Q: An aspartate sits among the leucines and valines on the strands of Gar1, an H/ACA RNA-protein complex protein from Sulfolobaceae. How does this nanobody meet it?

The target is: MRSTKTIPIGEFESLVLGDKWLIRADSNFDYAKNDPSGLVLLDKNQRRVAKVLDVLGNVSKPYLLAEPMASIPSGKIFLEIPQRKHSRKNRR

The starting nanobody is: QLQLVESGGGLVQAGGSMRLSCAASGSISGNFWGWHRQAPGKQRELVAAIAKGYTIYDDSVKGRFTISRDNTKNTVYLQMNSLKVEDTAVYYCARYALSPSSPDYWGQGTQVTVSS

Folding the sequences together gives this model.
Amino acid sequence: MRSTKTIPIGEFESLVLGDKWLIRADSNFDYAKNDPSGLVLLDKNQRRVAKVLDVLGNVSKPYLLAEPMASIPSGKIFLEIPQRKHSRKNRR
Amino acid sequence: QLQLVESGGGLVQAGGSMRLSCAASGSISGNFWGWHRQAPGKQRELVAAIAKGYTIYDDSVKGRFTISRDNTKNTVYLQMNSLKVEDTAVYYCARYALSPSSPDYWGQGTQVTVSS
Repeated sequence: MRSTKTIPIGEFESLVLGDKWLIRADSNFDYAKNDPSGLVLLDKNQRRVAKVLDVLGNVSKPYLLAEPMASIPSGKIFLEIPQRKHSRKNRR
Repeated sequence: QLQLVESGGGLVQAGGSMRLSCAASGSISGNFWGWHRQAPGKQRELVAAIAKGYTIYDDSVKGRFTISRDNTKNTVYLQMNSLKVEDTAVYYCARYALSPSSPDYWGQGTQVTVSS
């Protein structure tokens, strides 16, 4: 079964607003063309650890704001990109 | 260097509405912003915060208060509806640093007094 695509996105930076995560983004993900809000973040073991709430910072220092779903991961955090399944729905 | 000036506070009867403004001396894009309040004898507490589009509210104000921003005017707003006596406080606008995350600029505050 084909699963979602994952890409490395960054690492945990700090807690903000009490319990939200700020993640320092270090990938070349194009935030101008792709809004990652609502997408899931994974740890190195492919466990779901957070959901993206928003994008902050500027072009030189981008950050993700995220809602935690698990313990703070050590190491690289990955973005889960769902595949669009469109070609089969249209004839019904 | 960045200056934040709150306005819009005053006296209002319970059930009323009030809008606070926070004018910044520079661009507000790229950071997140919060309204905090401090009632007499209490610690300063977060009321609402706004990132680019994401908003968060303290449970005590959810559904009654709305935070918003206008990047072209470098202004953050707090619309307060259905005001209660317990909303009486000094309200402060703050910008949050991103690394490390903490408030790094504060306004001087504006008093909101809700009478019964």

A: Its CDR2 loop forms backbone hydrogen bonds to that aspartate, target D54, while side chains from the CDRs cover the hydrophobic surface nearby. Every structure and binding effect here comes from computation, not from measurement. Positions are numbered sequentially along each chain, with no antibody scheme, and each round mutates the best design so far.

Q: What does L to S at position 98 do?

A: It makes the nanobody far less likely to bind, by the model. L98 in CDR3 rests against target L22, L56 and Y63, and with serine there is no reliable bound structure. A small polar side chain probably cannot cover that hydrophobic patch.

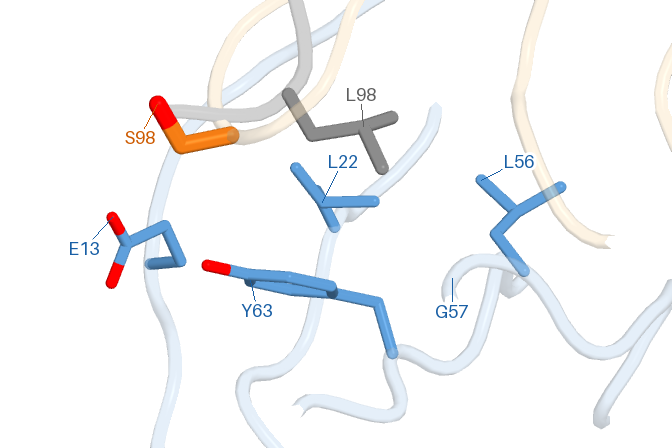
L to S at position 98, with the old side chain gray, the new one orange, and target residues including L22, L56 and Y63 blue. Each close-up shows one of several predicted models, with close polar atoms joined by dashes; the text counts only contacts that most of the models share.

Q: And Y to D at position 54?

A: That is predicted to be very harmful. The binder's Y54 lies against target L53, D54 and L65, and its backbone bonds to that D54. The variant cannot be placed with confidence, plausibly because it loses the ring and brings a negative charge beside the target's aspartate.

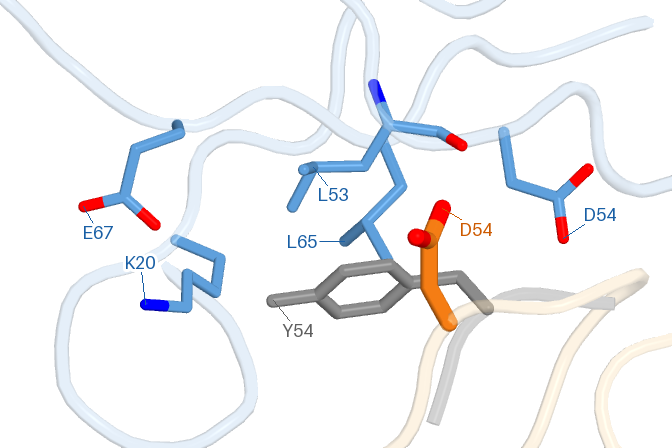
Y to D at position 54, near target L53, D54 and L65.

Q: What about Y to R at position 54 together with L to R at position 98?

A: The pair is far less likely to bind, by the model. Both residues that cover hydrophobic surface become charged, and no dependable complex emerges. This round cannot divide the blame between them.

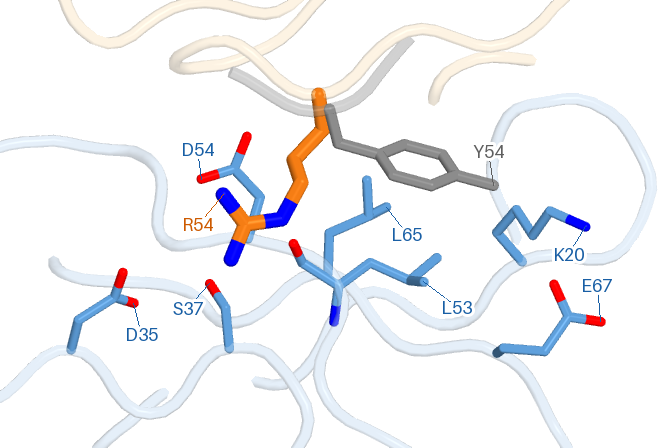
Y to R at position 54, laid onto the earlier design's pose near target L53, D54 and L65.

Q: How does A to V at position 51 fare?

A: It is predicted to be strongly harmful. The binder's A51 fits against target D54 and L56, whereas the valine variant has no convincing placement. There may be room for a methyl group and little more.

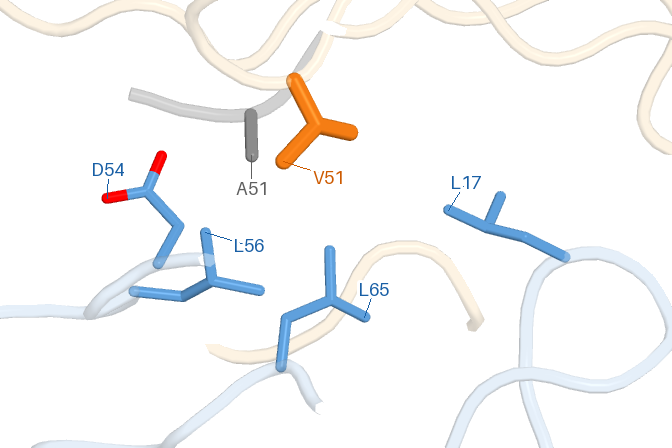
A to V at position 51, beside target D54 and L56.

Q: What happens with S to T at position 99?

A: The mutation is predicted to be harmless, but brings no gain, so serine stays. The binder's S99 hydrogen-bonds to target E13. Threonine instead leans on target E13 and Y63, and binder F32 picks up target L65. The added packing may roughly repay the lost bond.

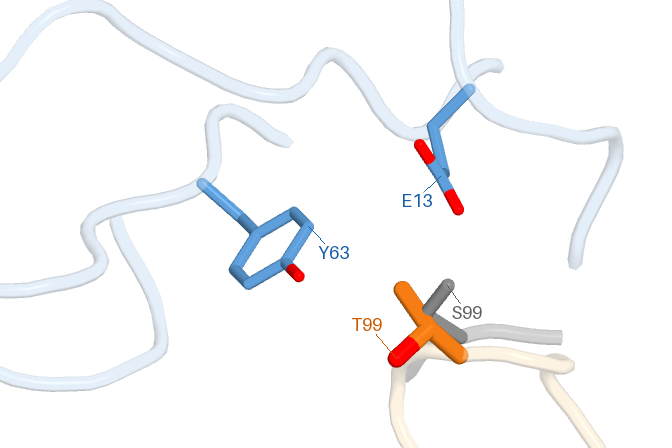
S to T at position 99, with target E13 and Y63.

Q: And K to I at position 52?

A: This variant is less likely to bind, by the model. Isoleucine keeps lysine's backbone hydrogen bond to target D54 and adds packing against target D54 and L56, so the contacts alone do not explain the drop. Losing a positive charge near the aspartate is one possible cause.

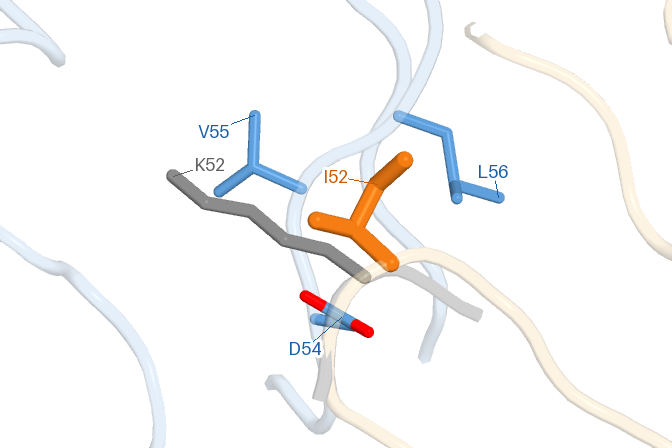
K to I at position 52, by target D54, V55 and L56.

Q: What comes of A to R at position 49?

A: It is predicted to be very harmful. The binder's A49 only grazes target L17, and with arginine the bound arrangement becomes uncertain. A long, charged side chain probably fits poorly beside that leucine.

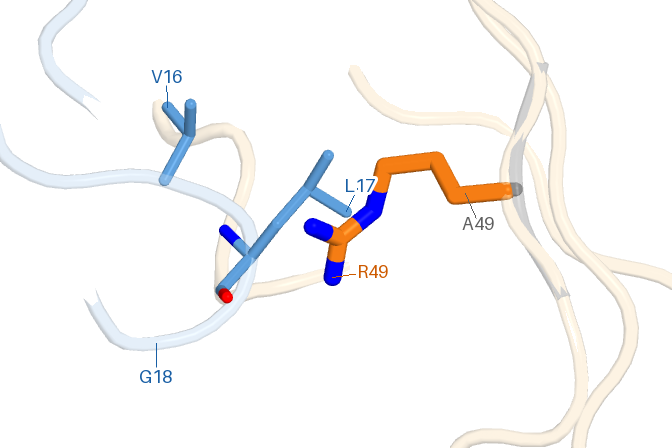
A to R at position 49, laid onto the earlier design's pose near target V16, L17 and G18.

Q: How about F to V at position 32?

A: The nanobody is about as likely to bind as before, by the model, and phenylalanine stays. F32 in CDR1 touches target V16, L17 and L56. Valine keeps the leucines but loses V16, and binder A51 loses target L56. A smaller hydrophobic residue seems able to stand in for the ring.

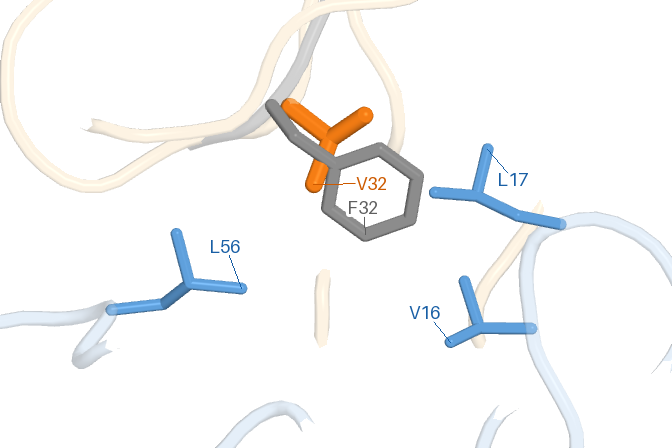
F to V at position 32, facing target V16, L17 and L56.

Q: What does S to H at position 101 do?

A: Binding becomes far less likely, by the model. The binder's S101 sits against target V16, and the histidine variant yields no trustworthy pose. Its ring may be too bulky for this part of CDR3.

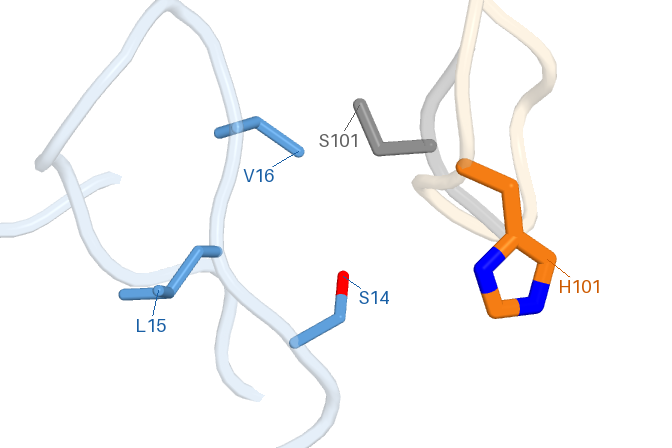
S to H at position 101, near target S14, L15 and V16.

Q: And G to D at position 30?

A: That mutation is predicted to be harmful. The binder's G30 shares a backbone-to-backbone hydrogen bond with target G57. Aspartate preserves it and adds contact with target G57 and N58, which leaves the loss unexplained. Perhaps the loop prefers glycine's flexibility, or the charge is costly to shield from water.

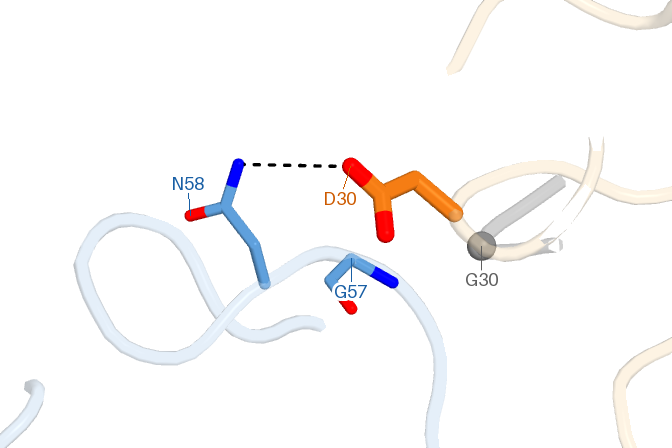
G to D at position 30, next to target G57 and N58.

Q: What about Y to I at position 54?

A: The design is less likely to bind, by the model. Isoleucine touches target K20 and L53 but gives up tyrosine's contacts with target D54 and L65, including the backbone bond. Binder G53 also loses its bond to target D54, and binder A51 loses target L56. Binder F32 trades target V16 for L65, while binder K52 gains a salt bridge to target D35. CDR2 appears to shift, at a cost the new contacts do not cover.

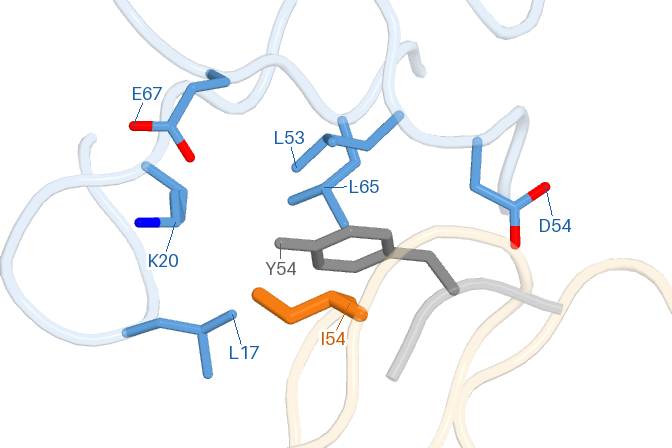
Y to I at position 54, among target K20, L53, D54 and L65.

Q: And Y to S at position 54?

A: Serine is predicted to be harmful too, though less so than aspartate. Its contacts cannot be read reliably, but it is presumably too small to replace tyrosine against target L53 and L65. The starting nanobody remains the best design so far.

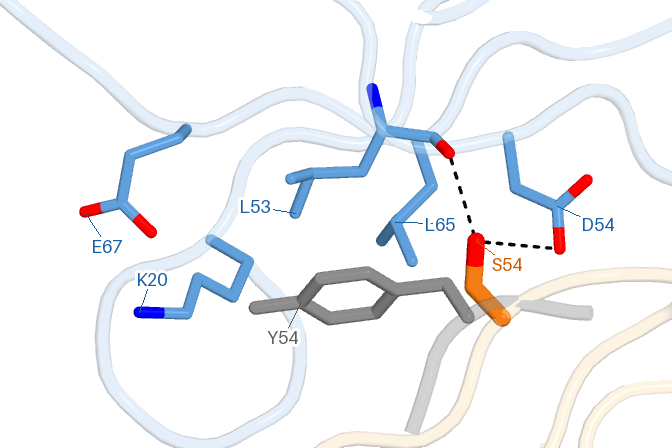
Y to S at position 54, with target L53, D54 and L65.

Q: How does K to R at position 52 turn out?

A: It is predicted to be helpful, and is carried forward. Arginine retains the backbone bond to target D54 and also reaches target V55. Since isoleucine adds packing here yet fares worse, the advantage may lie in gaining contact while keeping a long, positive side chain.

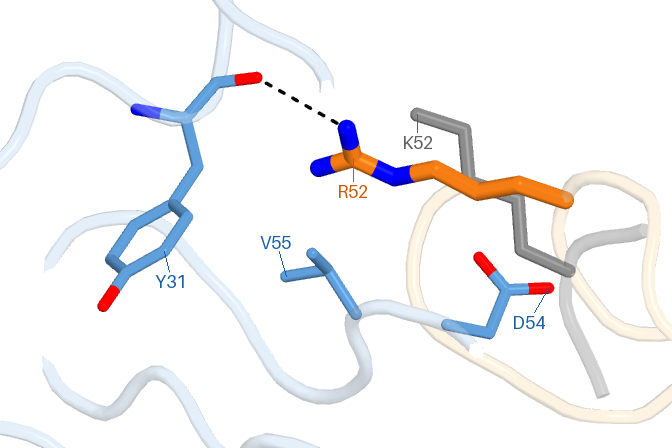
K to R at position 52, near the target's Y31, D54 and V55.

Q: With R52 in place, what about Y to F at position 54 plus I to L at position 56?

A: Together they are predicted to be very harmful. Beforehand, binder Y54 meets target L53, D54 and L65, and binder I56 meets target L17. Afterwards there is no clear way for the proteins to sit together. Both changes look conservative, and the missing hydroxyl, the altered branching or both could be responsible. Neither is kept.

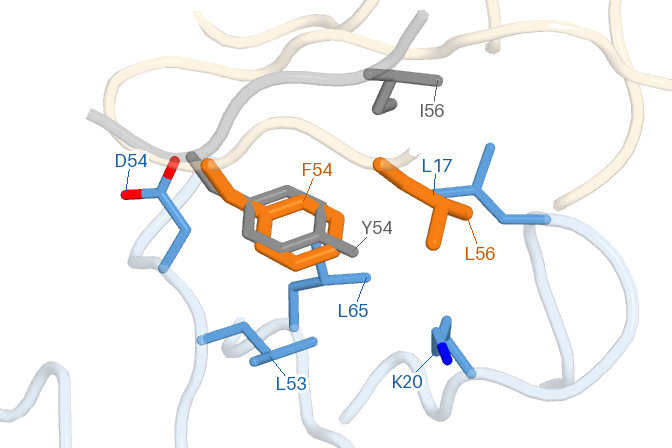
Y to F at position 54 and I to L at position 56, with target L17, L53, D54 and L65.

Q: And A to Y at position 51 with P to S at position 100?

A: That design is far less likely to bind, by the model, and is set aside. Binder A51 lies against target D54 and L56, while binder P100 has no consistent partner. The variant's placement is uncertain. Crowding at position 51 would agree with the valine round, but losing proline could also unsettle CDR3.

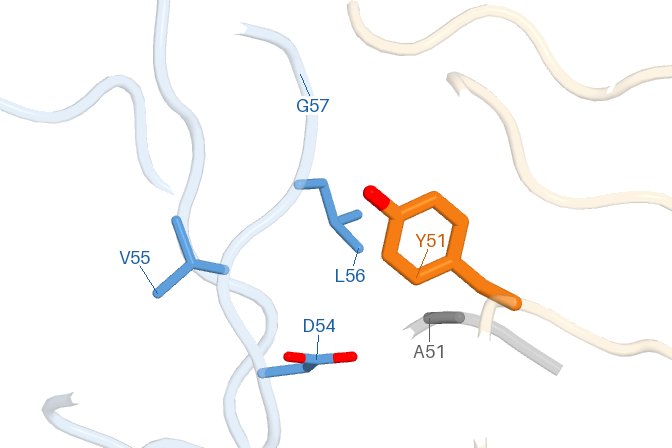
A to Y at position 51, beside target D54, V55, L56 and G57.

Q: What does F to L at position 32 do?

A: It makes the nanobody far more likely to bind, by the model, and joins R52 in the best design so far. Just before this change, binder F32 contacts target L17, L56 and L65. Leucine instead settles on target V16 and L17, while binder Y96 gains target L17 and binder P100 gains target E13. Leucine may let CDR3 sit closer than the ring does, while reaching further than valine, though the valine variant also lacks R52.

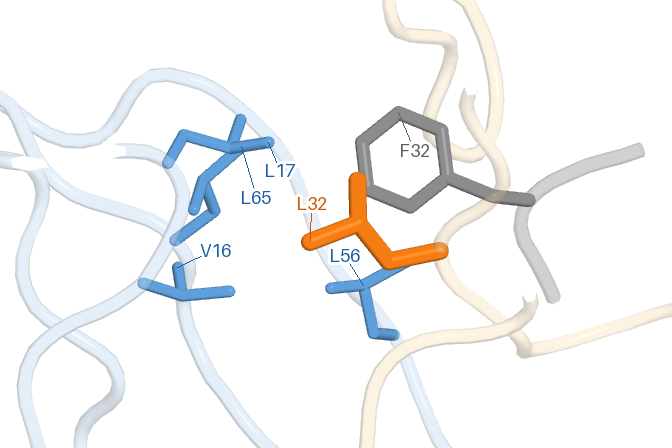
F to L at position 32, facing target V16, L17, L56 and L65.

Q: What about N to Y at position 31 with W to M at position 33?

A: The pair is predicted to be helpful, and both are kept. Binder residue 31 only brushes target L56 before and after, and residue 33 has no lasting contact in either form. The contacts do not explain the gain, and neither mutation can be credited alone.

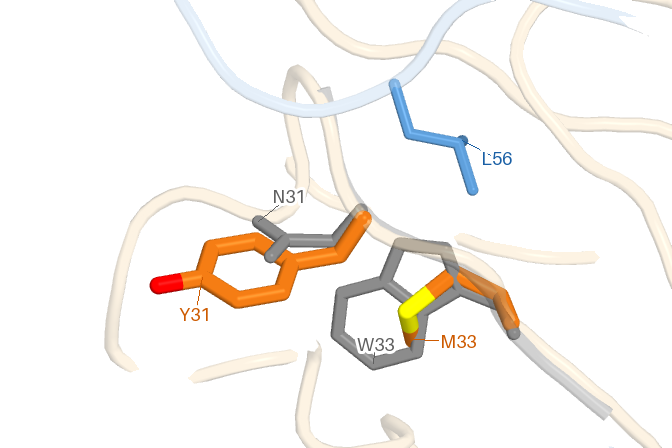
N to Y at position 31 and W to M at position 33, with target L56.

Q: Which design comes out best overall?

A: The one carrying Y31, L32, M33 and R52. It is far more likely to bind than the start, by the model, and its interface is predicted with confidence.

Its sequence is: QLQLVESGGGLVQAGGSMRLSCAASGSISGYLMGWHRQAPGKQRELVAAIARGYTIYDDSVKGRFTISRDNTKNTVYLQMNSLKVEDTAVYYCARYALSPSSPDYWGQGTQVTVSS

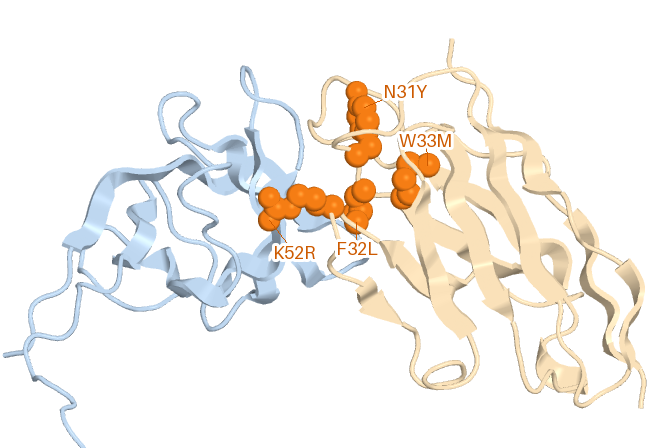
The whole final complex, with the target pale blue, the binder pale orange and the side chains that differ from the start as orange spheres.

Q: So what does this target want from a binder?

A: The predictions favor backbone hydrogen bonds surrounded by closely fitted hydrophobic side chains. Binder R52, G53 and Y54 offer their backbone to target D54, and binder G30 pairs with target G57. Arginine is the preferred residue tried at position 52, where in the final design it forms salt bridges with target D35 and D54, hydrogen-bonds to target S37 and touches target V55.

On the hydrophobic surface, they favor leucine at binder position 32, alongside Y96, over target V16 and L17. They also favor leucine at 98 over target L22, L56 and Y63, and tyrosine at 54 against target L53. Binder positions 49, 51 and 101 appear best left small, and 30 as glycine. The changes to avoid, on these predictions, are extra bulk at those positions, small polar or charged replacements at 54 and 98, and isoleucine in place of the positive residue at 52.